The target is a polymerase nucleotidyl transferase domain-containing protein from Chitinophagaceae. Its site spans helices, strands and loops, mixing hydrophobic and charged side chains.

Target sequence: MEIKDFNSLQTYFRKERIFDQYGLDQIGVFGSLARGERFHDIDLMIDSPVSVEVLLRLQQKMETDLQTPVDIMLKDLAEPIILFRAMKDVKYATRD

Starting 64-residue minibinder: PPASWEKLAPRTLPLDSGGTVDVDVYFDRDTRRIVVTLRSEEVLSGELQRGIKEMMIRQYEKLL

All structures and binding effects here are computed, not measured. Edits are always to the binder, and each variant is compared with the current lead, the best design so far.

## P14→F

Q: Binder strand residue P14 rests against target S51 and shares a backbone hydrogen bond with target V52. Does P14→F outperform the starting design?

A: No, predicted binding is alike. Phenylalanine loses the S51 contact but keeps the backbone bond, which probably matters more.

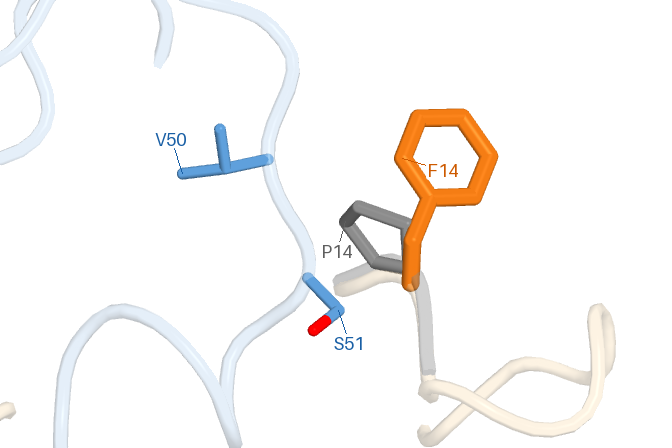
P14→F beside target V50 and S51, with the old side chain gray, the new one orange and target residues blue. Only one of the repeated predictions is pictured each time, with dashes for its possible hydrogen bonds; the text follows the consensus of the predictions, so the two can differ.

## P14→K, I52→N, K62→E

Q: Binder P14 and I52 touch target V52, while binder K62 forms salt bridges with target D43 and D71. Do these edits leave affinity intact?

A: No, predicted affinity drops sharply, and no reliable pose emerges. Glutamate facing two aspartates may be repelled, though the edits share the blame.

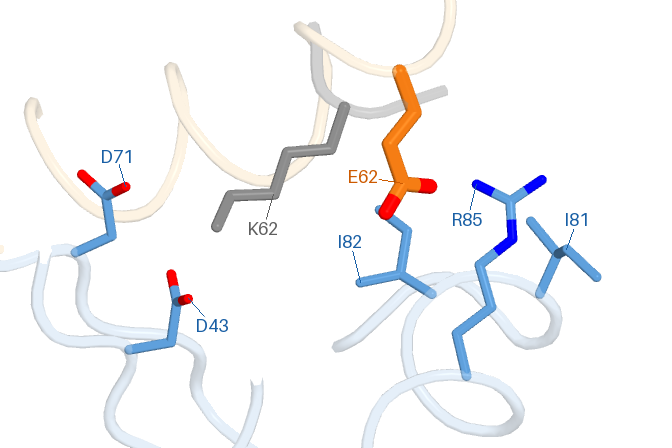
K62→E overlaid on the earlier pose, near target D43 and D71.

## Q59→E

Q: In the binder's helix, Q59 lies against target M73. Does Q59→E affect binding?

A: It seems to: predicted binding improves, making this the current lead. Glutamate keeps the M73 contact and adds a hydrogen bond to the backbone of target E79. Carboxylates are good acceptors for backbone NH groups, which may explain the gain.

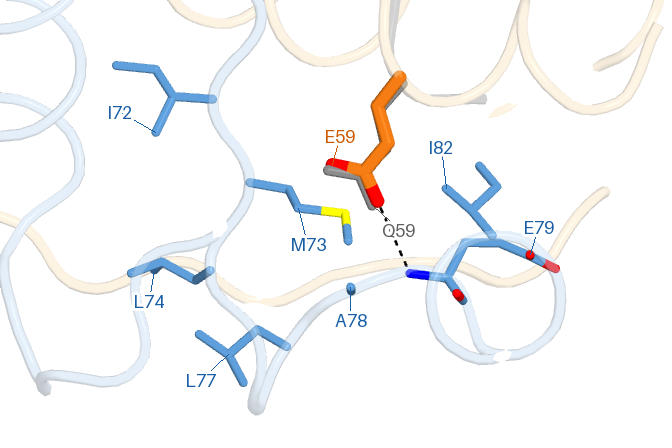
Q59→E among target M73, A78 and E79.

## E54→Q

Q: Binder helix residue E54 has no lasting target contact. True or false: E54→Q would outperform the current lead?

A: False, they tie in the prediction. Glutamine also makes no steady contact, so the lost charge probably matters little.

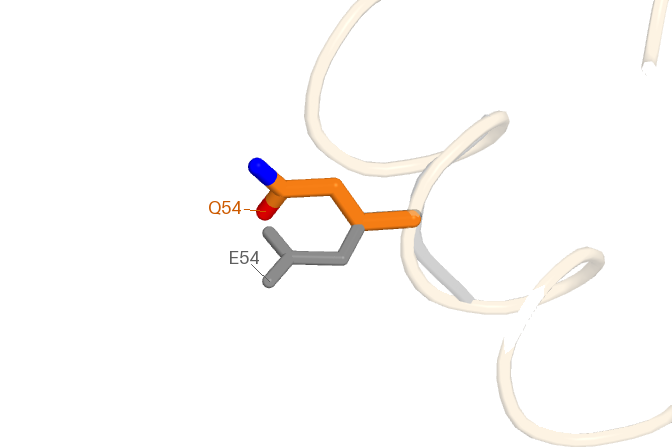
E54→Q, with no target residue close enough to draw.

## R33→E

Q: Binder R33 sits on a strand outside the interface. What does R33→E mean for target engagement?

A: Probably no change, as computed. Glutamate stays off the target too, presumably too distant for the charge reversal to count.

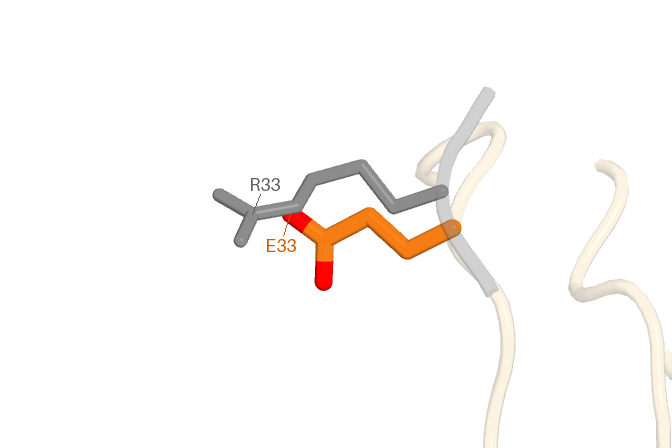
R33→E, with no target residue nearby.

## E59→M

Q: Binder E59 touches target M73 and bonds to the target's E79 backbone. Does E59→M gain or lose affinity?

A: It loses predicted affinity. Methionine contacts target M73 and L77 but gives up the hydrogen bond, and extra hydrophobic contact apparently cannot compensate.

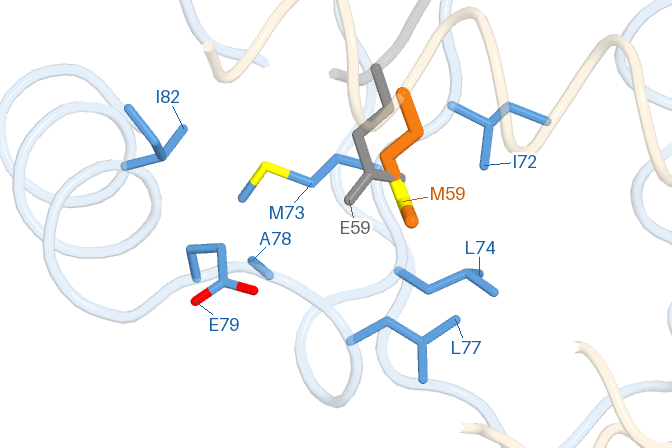
E59→M among target M73, L77 and E79.

## G51→I, I52→W, M55→Q

Q: Binder G51 grazes target L56, I52 meets target V52, and M55 rests on target L55 and L56. Does this variant outperform the current lead?

A: No, it is predicted to underperform badly, with no dependable pose. Added bulk and a polar amide may fit this hydrophobic patch poorly.

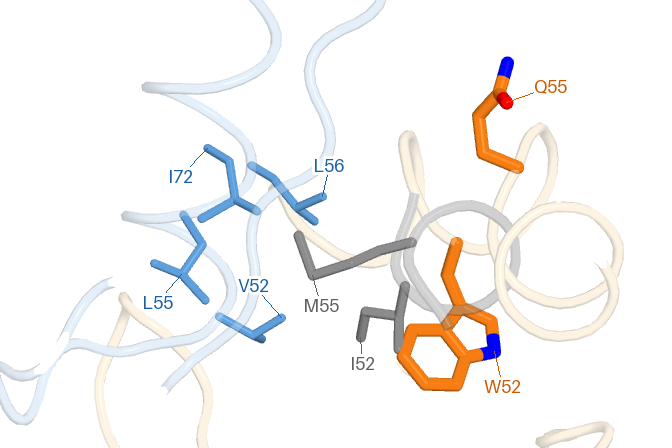
M55→Q and I52→W overlaid on the earlier pose, near target V52, L55 and L56.

## P14→S, M55→Q, E59→D

Q: Binder P14 meets target S51 and V52, M55 the two target leucines, and E59 target M73 and E79. Does affinity survive these edits?

A: No, modelled affinity falls steeply. Serine keeps the backbone bond, and glutamine touches target L55 and hydrogen-bonds to target Q59. Aspartate loses steady contact, perhaps being one carbon too short, although its effect is not isolated.

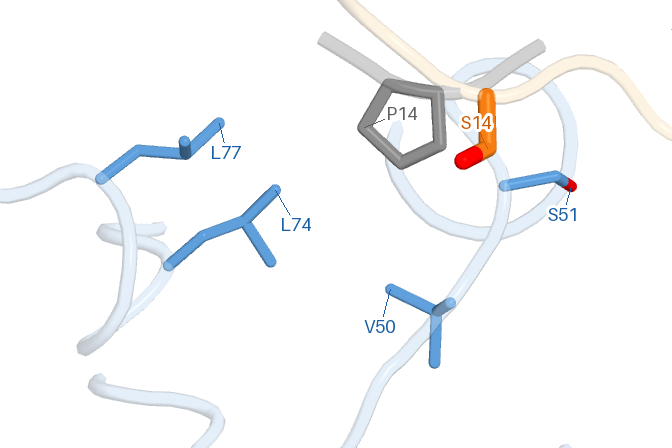
P14→S near target V50, S51 and L77.

## L48→Q, E59→D, K62→F

Q: Binder L48 touches target E53, E59 bonds to target E79, and K62 pairs with target D43 and D71. Do these edits affect binding?

A: They seem to: predicted binding weakens greatly. The binder cannot be placed with confidence, so blaming a shorter acid and a missing positive charge is only an inference.

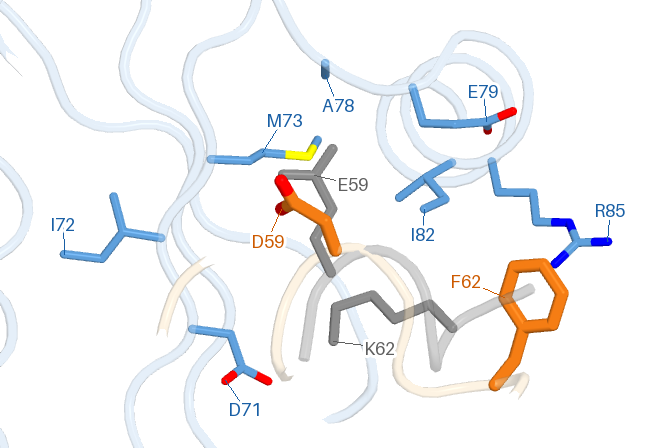
K62→F and E59→D overlaid on the earlier pose, near target D71, M73 and E79.

## L13→K, L48→E, R58→V

Q: Binder L13 contacts target V52, L48 contacts target E53, and R58 forms salt bridges with target E63 and D71. True or false: this variant would outperform the current lead?

A: False, it is expected to bind far worse, and its pose is uncertain. Valine cannot form salt bridges, and both new charges may meet unsuitable neighbors.

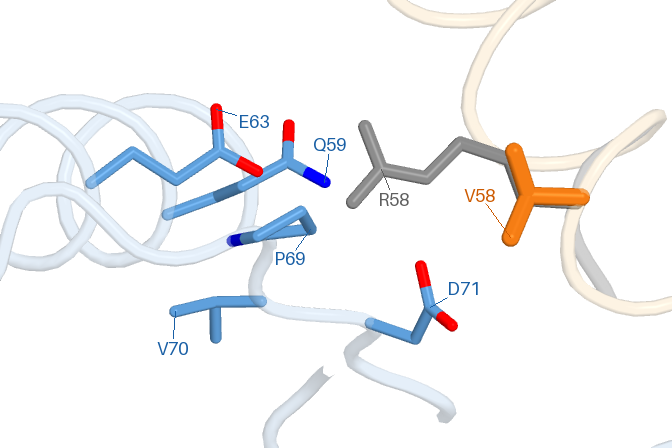
R58→V overlaid on the earlier pose, near target E63 and D71.

## T12→A, G51→A, M55→Y

Q: Binder T12 and G51 brush target L77 and L56 respectively, while M55 sits on target L55 and L56. What do these edits do to engagement?

A: Much weaker engagement is predicted. Tyrosine might crowd the leucines, but there is no trustworthy pose to check.

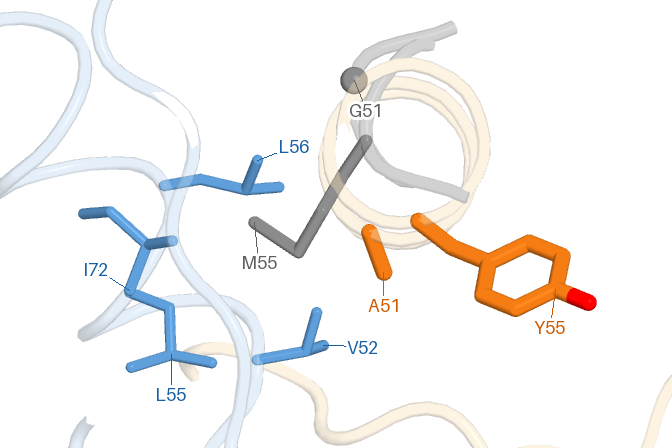
M55→Y and G51→A overlaid on the earlier pose, near target L55 and L56.

## R11→Y

Q: Binder strand residue R11 lies along target L77 and A78, hydrogen-bonding to the L77 backbone. Does R11→Y gain or lose affinity?

A: It loses computed affinity. Tyrosine keeps both L77 interactions but not the A78 contact, and binder E59 loses its hydrogen bond. Arginine's charge may help hold that glutamate beside the acidic target E79.

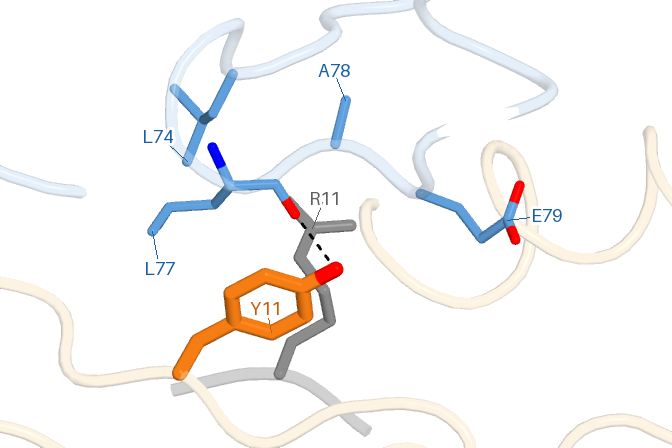
R11→Y beside target L77, A78 and E79.

## K7→F, E54→Q, M56→F

Q: Binder K7, on a strand, and E54 and M56, in the helix, make no steady target contact. Does this variant outperform the current lead?

A: Yes, it is predicted to bind better, and all three edits carry forward. None of the new residues steadily touches the target, though binder M55 shifts onto target I72. The contacts don't explain the gain. Since E54→Q alone is neutral, the phenylalanines might be adjusting the binder's own packing.

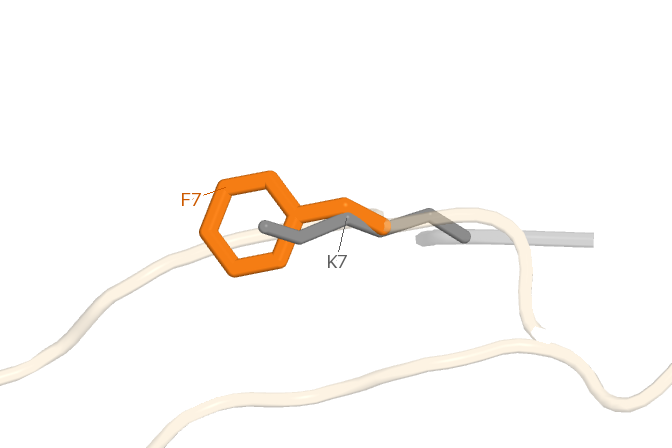
K7→F, with no target residue within drawing range.

## K62→E

Q: Binder K62 now has a salt bridge with target D43, contact with target I82 and a backbone hydrogen bond to target R85. Does K62→E leave affinity intact?

A: No, predicted affinity drops. Only the I82 contact survives, suggesting that this acidic patch prefers a positive partner.

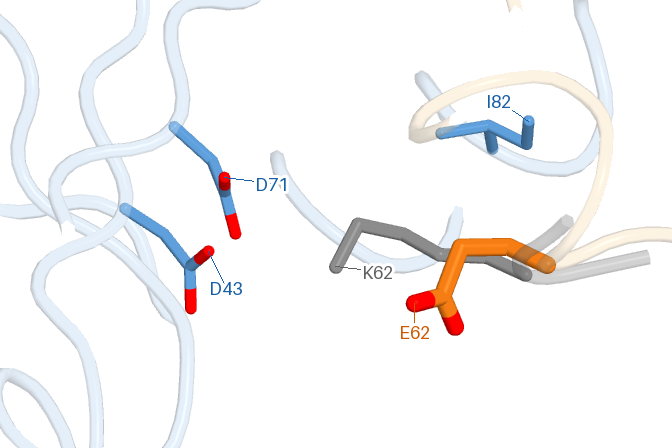
K62→E facing target D43, D71 and I82.

## L15→I, E59→W, L63→P

Q: Binder L15 touches target E53, E59 meets target M73 and E79, and L63 nestles among target E79, I81 and I82. Do these edits affect binding?

A: They seem to: modelled binding is far weaker. Isoleucine keeps its contact, tryptophan reaches target F30, M73 and I82 without the hydrogen bond, and proline disengages. The lost bond and proline's tendency to break helices could both contribute.

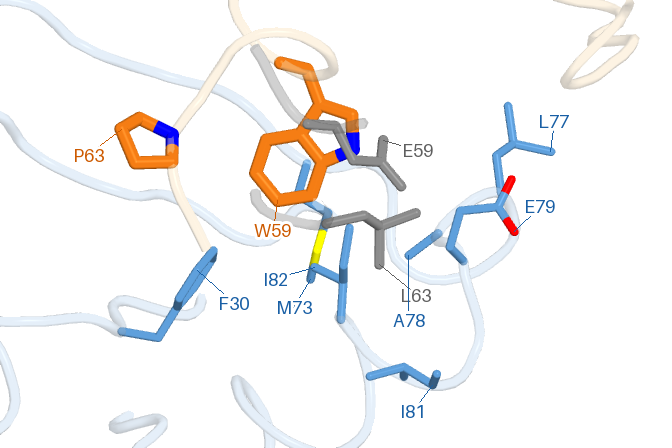
E59→W and L63→P near target F30, M73, I81 and I82.

## L15→I, D16→Y, L63→Q

Q: Binder L15 and D16 touch target E53, with D16 also hydrogen-bonding to target S51 and pairing with target R57. Binder L63 covers target E79, I81 and I82. True or false: this variant would outperform the current lead?

A: False, its predicted binding is far worse. The E53 contacts persist, but tyrosine loses S51 and R57, and glutamine retains only I82. Either loss could be responsible.

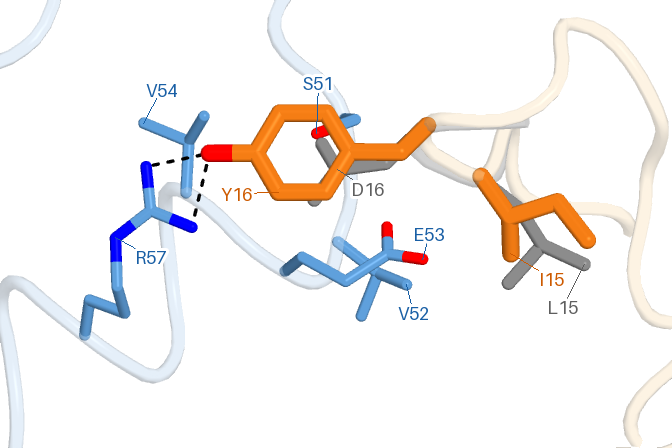
D16→Y and L15→I beside target S51, E53 and R57.

## G51→W

Q: Binder G51 only skims target L56. What follows from G51→W for engagement?

A: Probably no change, by the prediction, so the current lead stays. Tryptophan spreads over target L55, L56, Q59 and I72, but binder R58, E59 and K62 each lose a contact. Gains at one part of the helix may cancel losses further along.

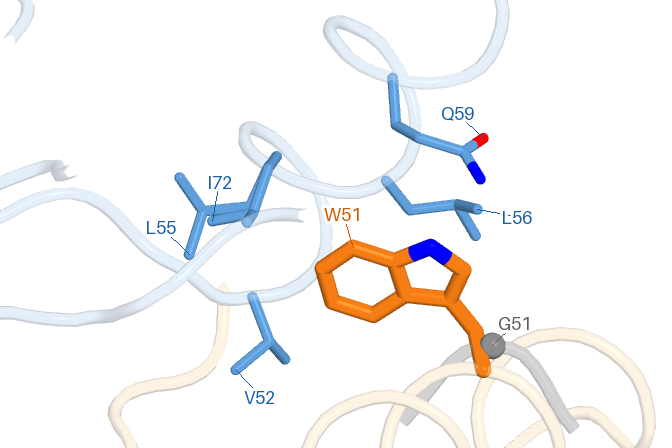
G51→W against target L55, L56, Q59 and I72.

## What the target wants

The best design carries K7→F, E54→Q, M56→F and Q59→E, and is predicted to bind far better than the start.

Final sequence: PPASWEFLAPRTLPLDSGGTVDVDVYFDRDTRRIVVTLRSEEVLSGELQRGIKQMFIREYEKLL

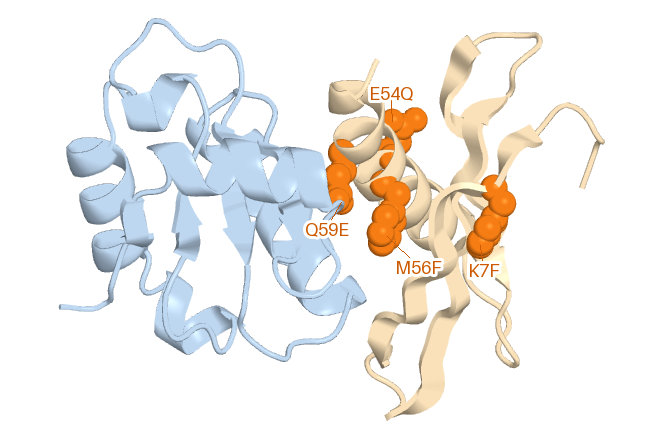
The final complex, with the target pale blue, the binder pale orange and changed side chains as orange spheres.

Single edits give the clearest advice. The predictions favor glutamate at binder position 59 to reach the target's E79 backbone, lysine at 62 to face target D43, and arginine at 11 along target L77. They disfavor methionine, glutamate and tyrosine at those respective positions.

Combined edits suggest, less firmly, keeping binder D16 opposite target R57, and binder R58 opposite target D71. They also favor hydrophobic side chains: binder L13, L48 and I52 around target V52 and E53, binder M55 on target I72, and binder L63 on target I81 and I82. Polar replacements there, or proline in the helix, appear only in variants with far weaker predicted binding.

Binder positions 14, 33, 51 and 54 each tolerate the single edit tried, and the phenylalanines at 7 and 56 are favored as part of a group. Above all, the predictions favor well-matched charges and hydrogen bonds over simply adding bulk at the interface.